# Reading an antibody interface with a DUF6908 protein

The starting design is an antibody Fv bound, in a model, to a DUF6908 domain-containing protein from Planctomycetaceae. The structures are computed rather than measured, as is every verdict on whether an edit strengthens, weakens or maintains binding.

Target sequence: MLSKLNKKAEKTFRVLLSDMKLHQSRIIDNSETFMKVHVEVIGKHHKSYVVSVAHYFIQEGDMCCDPDMTFMVNDTGVYPLTFQQAIPPIYQEAARIEDDGVKYAAKLQRDLTRFANDWMSNIQSQQF

Starting design: VH: QVQLVESGGGVVQPGRSLRLSCAASGFTSKVYFDHWVRQTPDRGLEWVAIINSNGRSKFYADSVKGRFTISRDNYKNTLYLQMNSLRAEDTAVYFCARLVFEGLDGSQRQYWGQGTLVTVSS VL: DIQMTQSPSTLSASVGDRVTITCRASQSVSSWLAWYQQKPGKAPKLLIYKADNLETGVPSRFSGSGSGTEFTLTISGLQPDDFVTYYCLQSGKGFTFGQGTKVEIK

The two are predicted to dock like this:
Amino acid sequence: MLSKLNKKAEKTFRVLLSDMKLHQSRIIDNSETFMKVHVEVIGKHHKSYVVSVAHYFIQEGDMCCDPDMTFMVNDTGVYPLTFQQAIPPIYQEAARIEDDGVKYAAKLQRDLTRFANDWMSNIQSQQF
Amino acid sequence: QVQLVESGGGVVQPGRSLRLSCAASGFTSKVYFDHWVRQTPDRGLEWVAIINSNGRSKFYADSVKGRFTISRDNYKNTLYLQMNSLRAEDTAVYFCARLVFEGLDGSQRQYWGQGTLVTVSS
Amino acid sequence: DIQMTQSPSTLSASVGDRVTITCRASQSVSSWLAWYQQKPGKAPKLLIYKADNLETGVPSRFSGSGSGTEFTLTISGLQPDDFVTYYCLQSGKGFTFGQGTKVEIK
């Protein structure tokens, strides 16, 4: 069974997502000292959306992600799919949406969910 | 099957600009990191810059910050390095490289081009 | 930025020898260290990633170890094609290559 964000983390996530539509994006930057949060709705699959949430830091006017995660979002919850960062360069595909369902690596997907719960808590305190 | 090909090298004067290209073909993965790495006989290998597959994450070596810009055009499957305010110490063979991630097991592969020479000389 | 000190700069050995090459980082890079082989006139080739993981297609005579600030590449039973140059690369805090080790036939 896919792991989903806990209720507190989901609440924060849905505030980040707001009423965004497919292919829309926004930046939450309510702090001078903490990293910006970039949110983008990057896909749709039936009743589910795929949403990217990322932190970027600024290096000489350019952005560098730390991290960038994608999530499947629907009526039942928010489900981590992927994780990436540039330094060190890491990519983890814990779940993949396919025509006949979701393929996933259960342990990795639970680990990403634990991380994402903590990350949403940090975003809540840093940006709101 | 998969291939990276650099182009755009040449001889330029100090203070001038040059843009390198790296054409990618045969790749099927949608998630990867692209790098520029340069090499001289005296200094060996020096990492220059990284960009992720969607082009939104970039990071530069201190020696090139503010002068070089890494970018990509995903329609053309091409990676770029814009080099401004060139200096003699930027003379090197420039390689592009791609780190590709495949499968749910975290498998990775790394691919390199053959290099393009940039000479910065009066 | 992190300095990487690679030693030795040149290593003389014979076919069949066991050799080690060392890289030291000025700060901990955890296990984010890679080893590359480079033949003259060619691009570098990845041998080892994340300190001790063998890249696909690389012979098992190559192995890596270490974490934090000190790392080794071991070649057990040198072959004629192994008398080339080796580089380490840290990717834990930016990206820094070592200065290289040339392995020469004795």

Numbering runs sequentially along each chain. Antibody residues are marked heavy or light, and unmarked residues belong to the target.

In CDR-H2, heavy Asn52 hydrogen-bonds to Gln84, heavy Arg56 forms a salt bridge with Glu40, and heavy Phe59 lies against Phe57, Gln59, Cys64 and Ile87. Heavy Phe33, light Trp32 and light Phe95 cover the stretch from Gln85 to Ile90. Heavy Val31 and heavy Phe101 meet Tyr91, while heavy Leu104 reaches Glu93, Lys103 and Tyr104.

Each mutant is built on and compared with the reference, the best design so far.

## 1. Heavy N54A

What happens when this CDR-H2 asparagine becomes alanine?

The edit is expected to hurt. Heavy Asn54 only grazes Asp68, and alanine makes no lasting contact. So faint an interaction explains little, though the asparagine may also support the loop's shape.

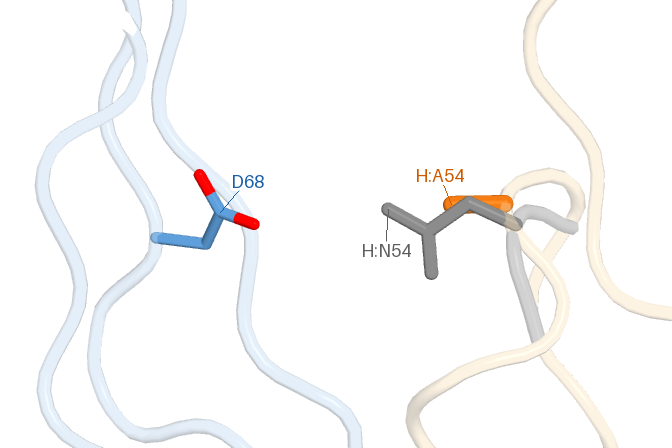
Heavy N54A near Asp68, with the old side chain gray, the new one orange and target residues blue. Dashes in these pictures mark polar contacts in a single prediction; the discussion ignores those that don't recur across predictions.

## 2. Heavy F101L + heavy G103L + light G92L

How do three leucines fare in CDR-H3 and CDR-L3?

The mutant is far inferior by the score. Heavy Phe101 rests on Tyr91 in the reference, heavy Gly103 brushes Glu93 and Arg96, and light Gly92 brushes Ile87 and Pro88. The mutant cannot be placed reliably. Losing a ring or crowding the glycine sites could be responsible.

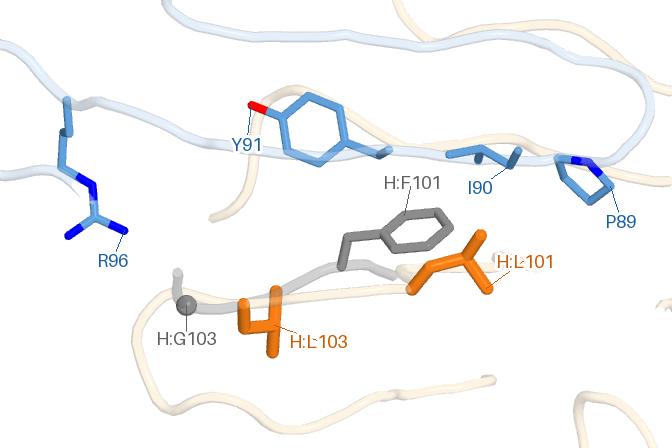
Heavy F101L + heavy G103L, laid onto the reference pose, near Pro89, Ile90, Tyr91 and Arg96.

## 3. Heavy F33W

What does a larger ring do in CDR-H1?

It is expected to reduce affinity. Heavy Phe33 fits against Gln85, Ala86 and Pro89, whereas tryptophan leaves the binding orientation uncertain. The indole may be too bulky here.

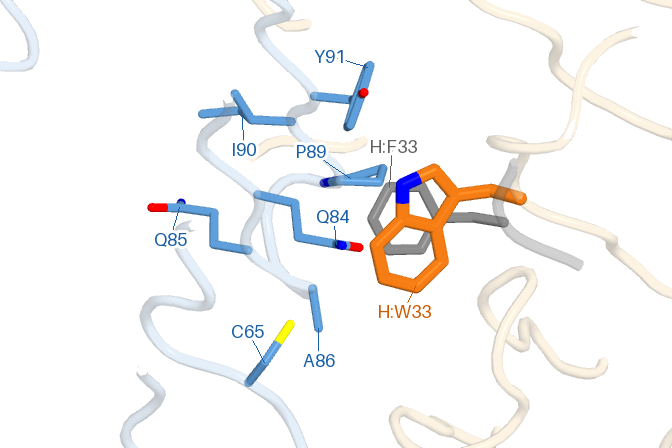
Heavy F33W beside Gln85, Ala86 and Pro89.

## 4. Heavy L104F + heavy G106H + light W32L

What comes of enlarging two CDR-H3 residues while shrinking one in CDR-L1?

The combination is expected to help and becomes the reference. Heavy Phe104 keeps the leucine's partners and adds Ala94, Ala95 and Arg96, plausibly because a broad ring covers more surface. Heavy His106 meets Gln92 and hydrogen-bonds to the Glu93 backbone, where glycine had no steady contact.

Light Leu32 keeps Pro88 but gives up Ile90. Heavy Lys58 also loses packing on Asp62, and heavy Phe59 on Gln59. No single edit can be credited with the gain.

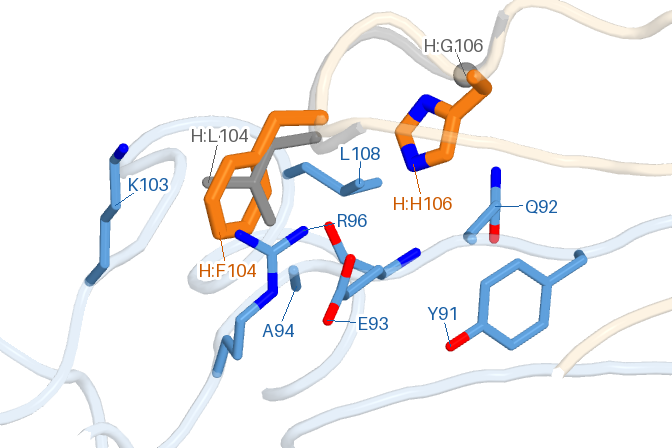
Heavy L104F + heavy G106H near Gln92, Glu93, Ala94, Arg96 and Lys103.

## 5. Heavy F104H

How does histidine compare with phenylalanine in this CDR-H3 position?

It is expected to hurt badly. Heavy Phe104 spans Glu93 through Arg96, along with Lys103 and Tyr104, but the mutant has no dependable placement. Both leucine and phenylalanine are accommodated, which suggests that the site needs a nonpolar side chain.

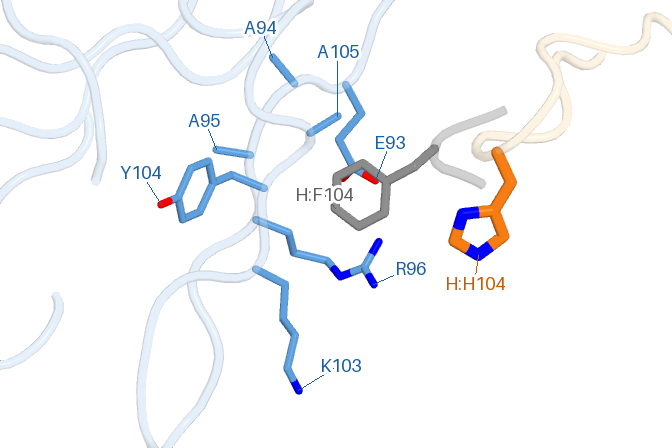
Heavy F104H among Glu93, Ala94, Ala95, Arg96, Lys103 and Tyr104.

## 6. Heavy S57G

What follows from removing this CDR-H2 side chain?

By the score, the mutant is inferior. Heavy Ser57 sits against Cys65 and hydrogen-bonds to its backbone, while glycine merely skims Cys65 and Asp66. The lost contact or a floppier loop may account for the cost.

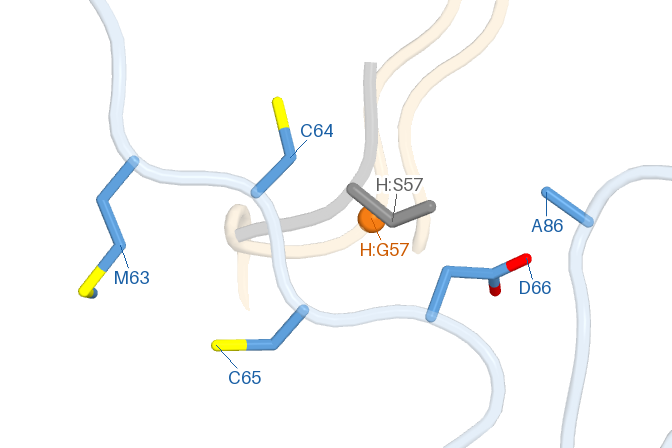
Heavy S57G near Cys64, Cys65 and Asp66.

## 7. Heavy G55V + heavy F59R + light G94D

How do a valine and two charges in CDR-H2 and CDR-L3 affect binding?

They are expected to reduce affinity sharply. Heavy Arg59 gains salt bridges with Glu60 and Asp62 and a hydrogen bond to the Gln59 backbone, but drops the phenylalanine's contacts with Cys64 and Ala86. Light Asp94, replacing a glycine that grazed Ile87, brings negative charge near Glu60, and light Phe95 loses Ile87. Heavy position 55 has no steady contact either way. Repulsion and lost packing may outweigh the new salt bridges.

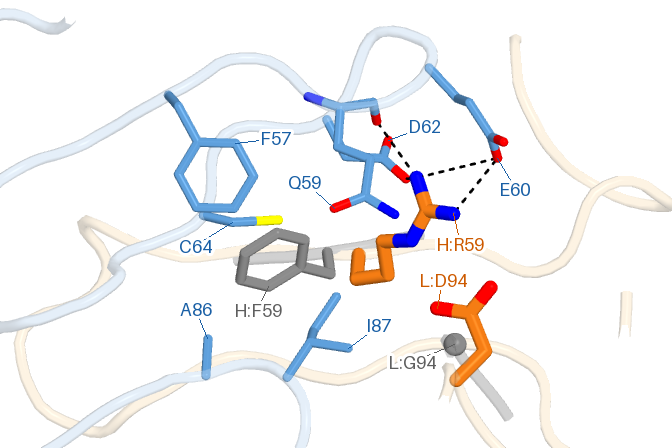
Heavy F59R + light G94D near Gln59, Glu60, Asp62, Cys64 and Ile87.

## 8. Heavy V31A

What is the effect of trimming this CDR-H1 valine?

The mutant is superior by the score and takes over as the reference. Both side chains touch Tyr91, so a methyl group seems sufficient. Heavy Arg56 gains packing on Cys65, while heavy His106 loses its bond to the Glu93 backbone. These contacts do not clearly explain the improvement.

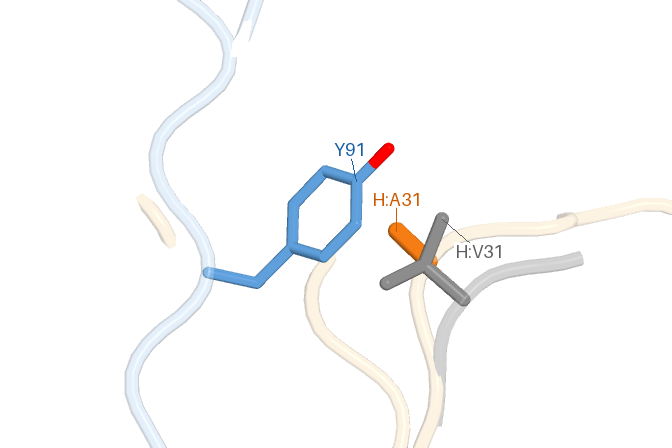
Heavy V31A beside Tyr91.

## 9. Heavy F33I + heavy R56H + light G92M

What results from editing CDR-H1, CDR-H2 and CDR-L3 together?

A large drop in affinity is expected. Heavy Ile33 keeps only Pro89, giving up Gln85, Ala86 and Ile90. Heavy His56, shorter than arginine and mostly uncharged, loses the Glu40 salt bridge and the packing on Cys65. Light Met92, like the glycine, hardly engages the target. Either heavy-chain edit could explain much of the loss.

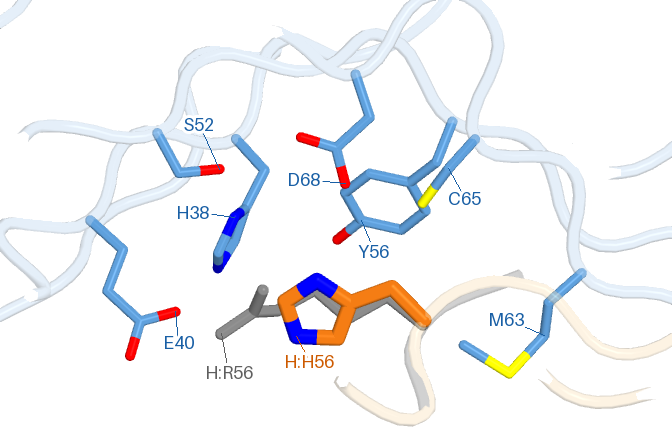
Heavy R56H near His38, Glu40, Met63, Cys65 and Asp68.

## 10. Heavy K58N

What happens when a neutral amide replaces this CDR-H2 lysine?

The edit is expected to hurt. Heavy Lys58 only brushes Asp62, whereas asparagine lies against Met63 and hydrogen-bonds to its backbone. However, heavy Arg56 loses packing on Cys65, heavy Phe59 on Ala86 and heavy Phe101 on Ile90. A positive charge may also suit this acidic neighborhood better.

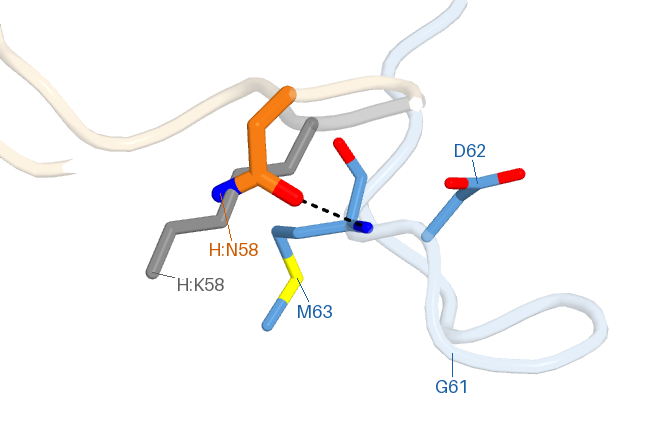
Heavy K58N near Asp62 and Met63.

## 11. Heavy A31V + heavy S57N + heavy G103D

How does the earlier valine fare alongside two polar edits?

This mutant is much inferior by the score. Heavy Val31 still meets Tyr91. Heavy Asn57 hydrogen-bonds to Asp66 and the Cys65 backbone, where serine now makes only light contact. Heavy Asp103 pairs with Arg96 but approaches the like-charged Glu93, both of which glycine merely grazed. The valine reverses a favorable edit, though its share of this loss is unknown.

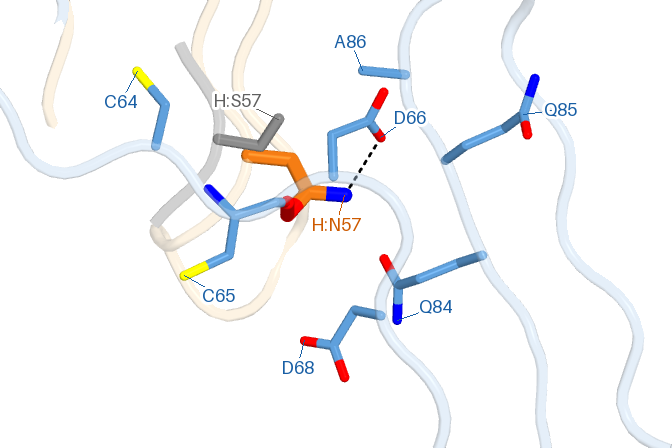
Heavy S57N near Cys64, Cys65 and Asp66.

## 12. Heavy F59L

How does leucine compare with this CDR-H2 ring?

It is expected to reduce affinity. Heavy Leu59 keeps Ile87 and picks up Asp62, but lets go of Cys64 and Ala86. Heavy Phe33 also loses Gln85 and Ala86. Arginine left the same two partners of the ring uncovered, suggesting that phenylalanine's shape matters here.

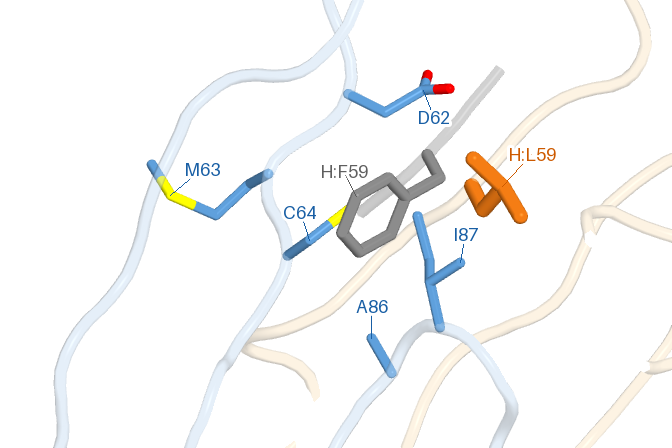
Heavy F59L near Asp62, Cys64, Ala86 and Ile87.

## 13. Heavy S57P

What does proline do to CDR-H2?

It is expected to hurt severely. Where serine skims Cys64, Cys65 and Ala86, heavy Pro57 makes a backbone hydrogen bond with Cys65. Yet heavy Phe33 trades Pro89 and Ile90 for Tyr91, and heavy Phe59 loses Ala86. The rigid ring may shift how the antibody sits.

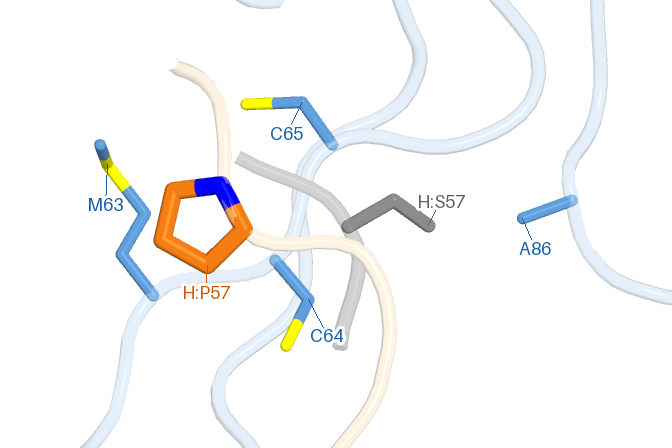
Heavy S57P near Cys64, Cys65 and Ala86.

## 14. Heavy S57V + heavy L99V + light S91L

What comes of branched side chains in CDR-H2, CDR-H3 and CDR-L3?

The mutant is inferior by the score. Heavy Val57 packs more fully than serine, against Tyr56, Cys64, Cys65 and Ala86. But heavy Val99, shorter than leucine, no longer reaches Pro89, and heavy Phe101 loses Ile90. Light Leu91 only grazes Pro88 and Pro89, as serine did. The lost coverage may outweigh the gain.

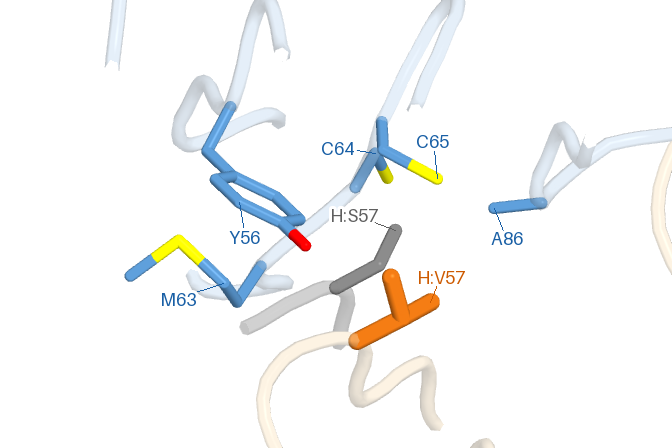
Heavy S57V near Tyr56, Cys64, Cys65 and Ala86.

## 15. Heavy N52L

What happens when this CDR-H2 amide becomes nonpolar?

The change is expected to hurt. Heavy Asn52 hydrogen-bonds to Gln84, which a leucine side chain cannot do, and heavy Leu52 rests on Ala86 instead. The heavy Ser53 backbone picks up Gln84, but heavy Phe33 loses Gln85 and Ala86. The amide probably helps align the neighboring contacts.

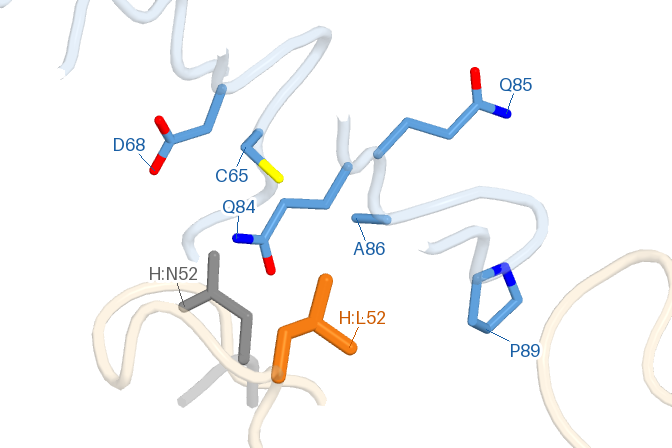
Heavy N52L near Gln84, Gln85 and Ala86.

## 16. Heavy L99Q

What happens when this CDR-H3 leucine becomes polar?

The edit is expected to enhance affinity, making this mutant the reference. Glutamine, like leucine, reaches Pro89, so length may matter more than nonpolar character. Heavy Ile50 gains Pro89, heavy Tyr60 meets Glu60, and heavy His106 regains its bond to the Glu93 backbone. Some of these contacts also appear in inferior mutants, so they are only a partial explanation.

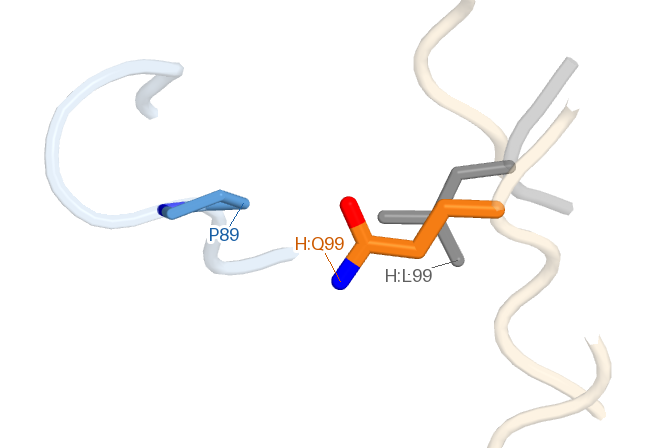
Heavy L99Q beside Pro89.

## What the target wants

The best design carries heavy V31A + heavy L99Q + heavy L104F + heavy G106H + light W32L. It is far superior to the start by the score, and its interface is predicted with confidence.

Final design: VH: QVQLVESGGGVVQPGRSLRLSCAASGFTSKAYFDHWVRQTPDRGLEWVAIINSNGRSKFYADSVKGRFTISRDNYKNTLYLQMNSLRAEDTAVYFCARQVFEGFDHSQRQYWGQGTLVTVSS VL: DIQMTQSPSTLSASVGDRVTITCRASQSVSSLLAWYQQKPGKAPKLLIYKADNLETGVPSRFSGSGSGTEFTLTISGLQPDDFVTYYCLQSGKGFTFGQGTKVEIK

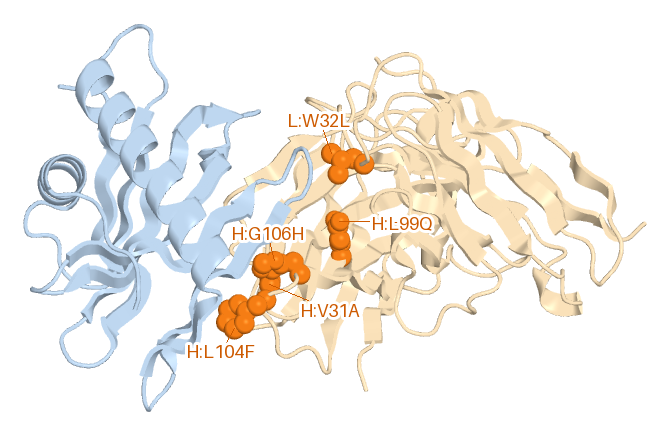
The final complex, with the target pale blue, the binder pale orange and side chains that differ from the start as orange spheres.

The predictions favor phenylalanines at three sites: heavy 33 over Gln85, Ala86, Pro89 and Ile90; heavy 59 against Cys64, Ala86 and Ile87; and heavy 104 across Glu93 to Arg96 and Lys103 to Ala105. Heavy Phe101 and light Phe95 add coverage around Pro89, though neither is tested alone.

Around this packing, they favor a small heavy Ala31 by Tyr91, heavy Gln99 reaching Pro89, heavy Asn52 bonding to Gln84, and keeping heavy Asn54 and heavy Ser57. In the final model, heavy Arg56 and heavy Lys58 pair with Glu40 and Asp62. Heavy His106 at the Glu93 backbone and light Leu32 on Pro88 are supported only as part of a combination.

The predictions disfavor tryptophan at heavy 33, leucine at heavy 52 or 59, histidine at heavy 104, and glycine or proline at heavy 57. Combined edits also suggest avoiding acidic side chains near Glu60 or Glu93, and new polar bonds that come at the expense of established packing.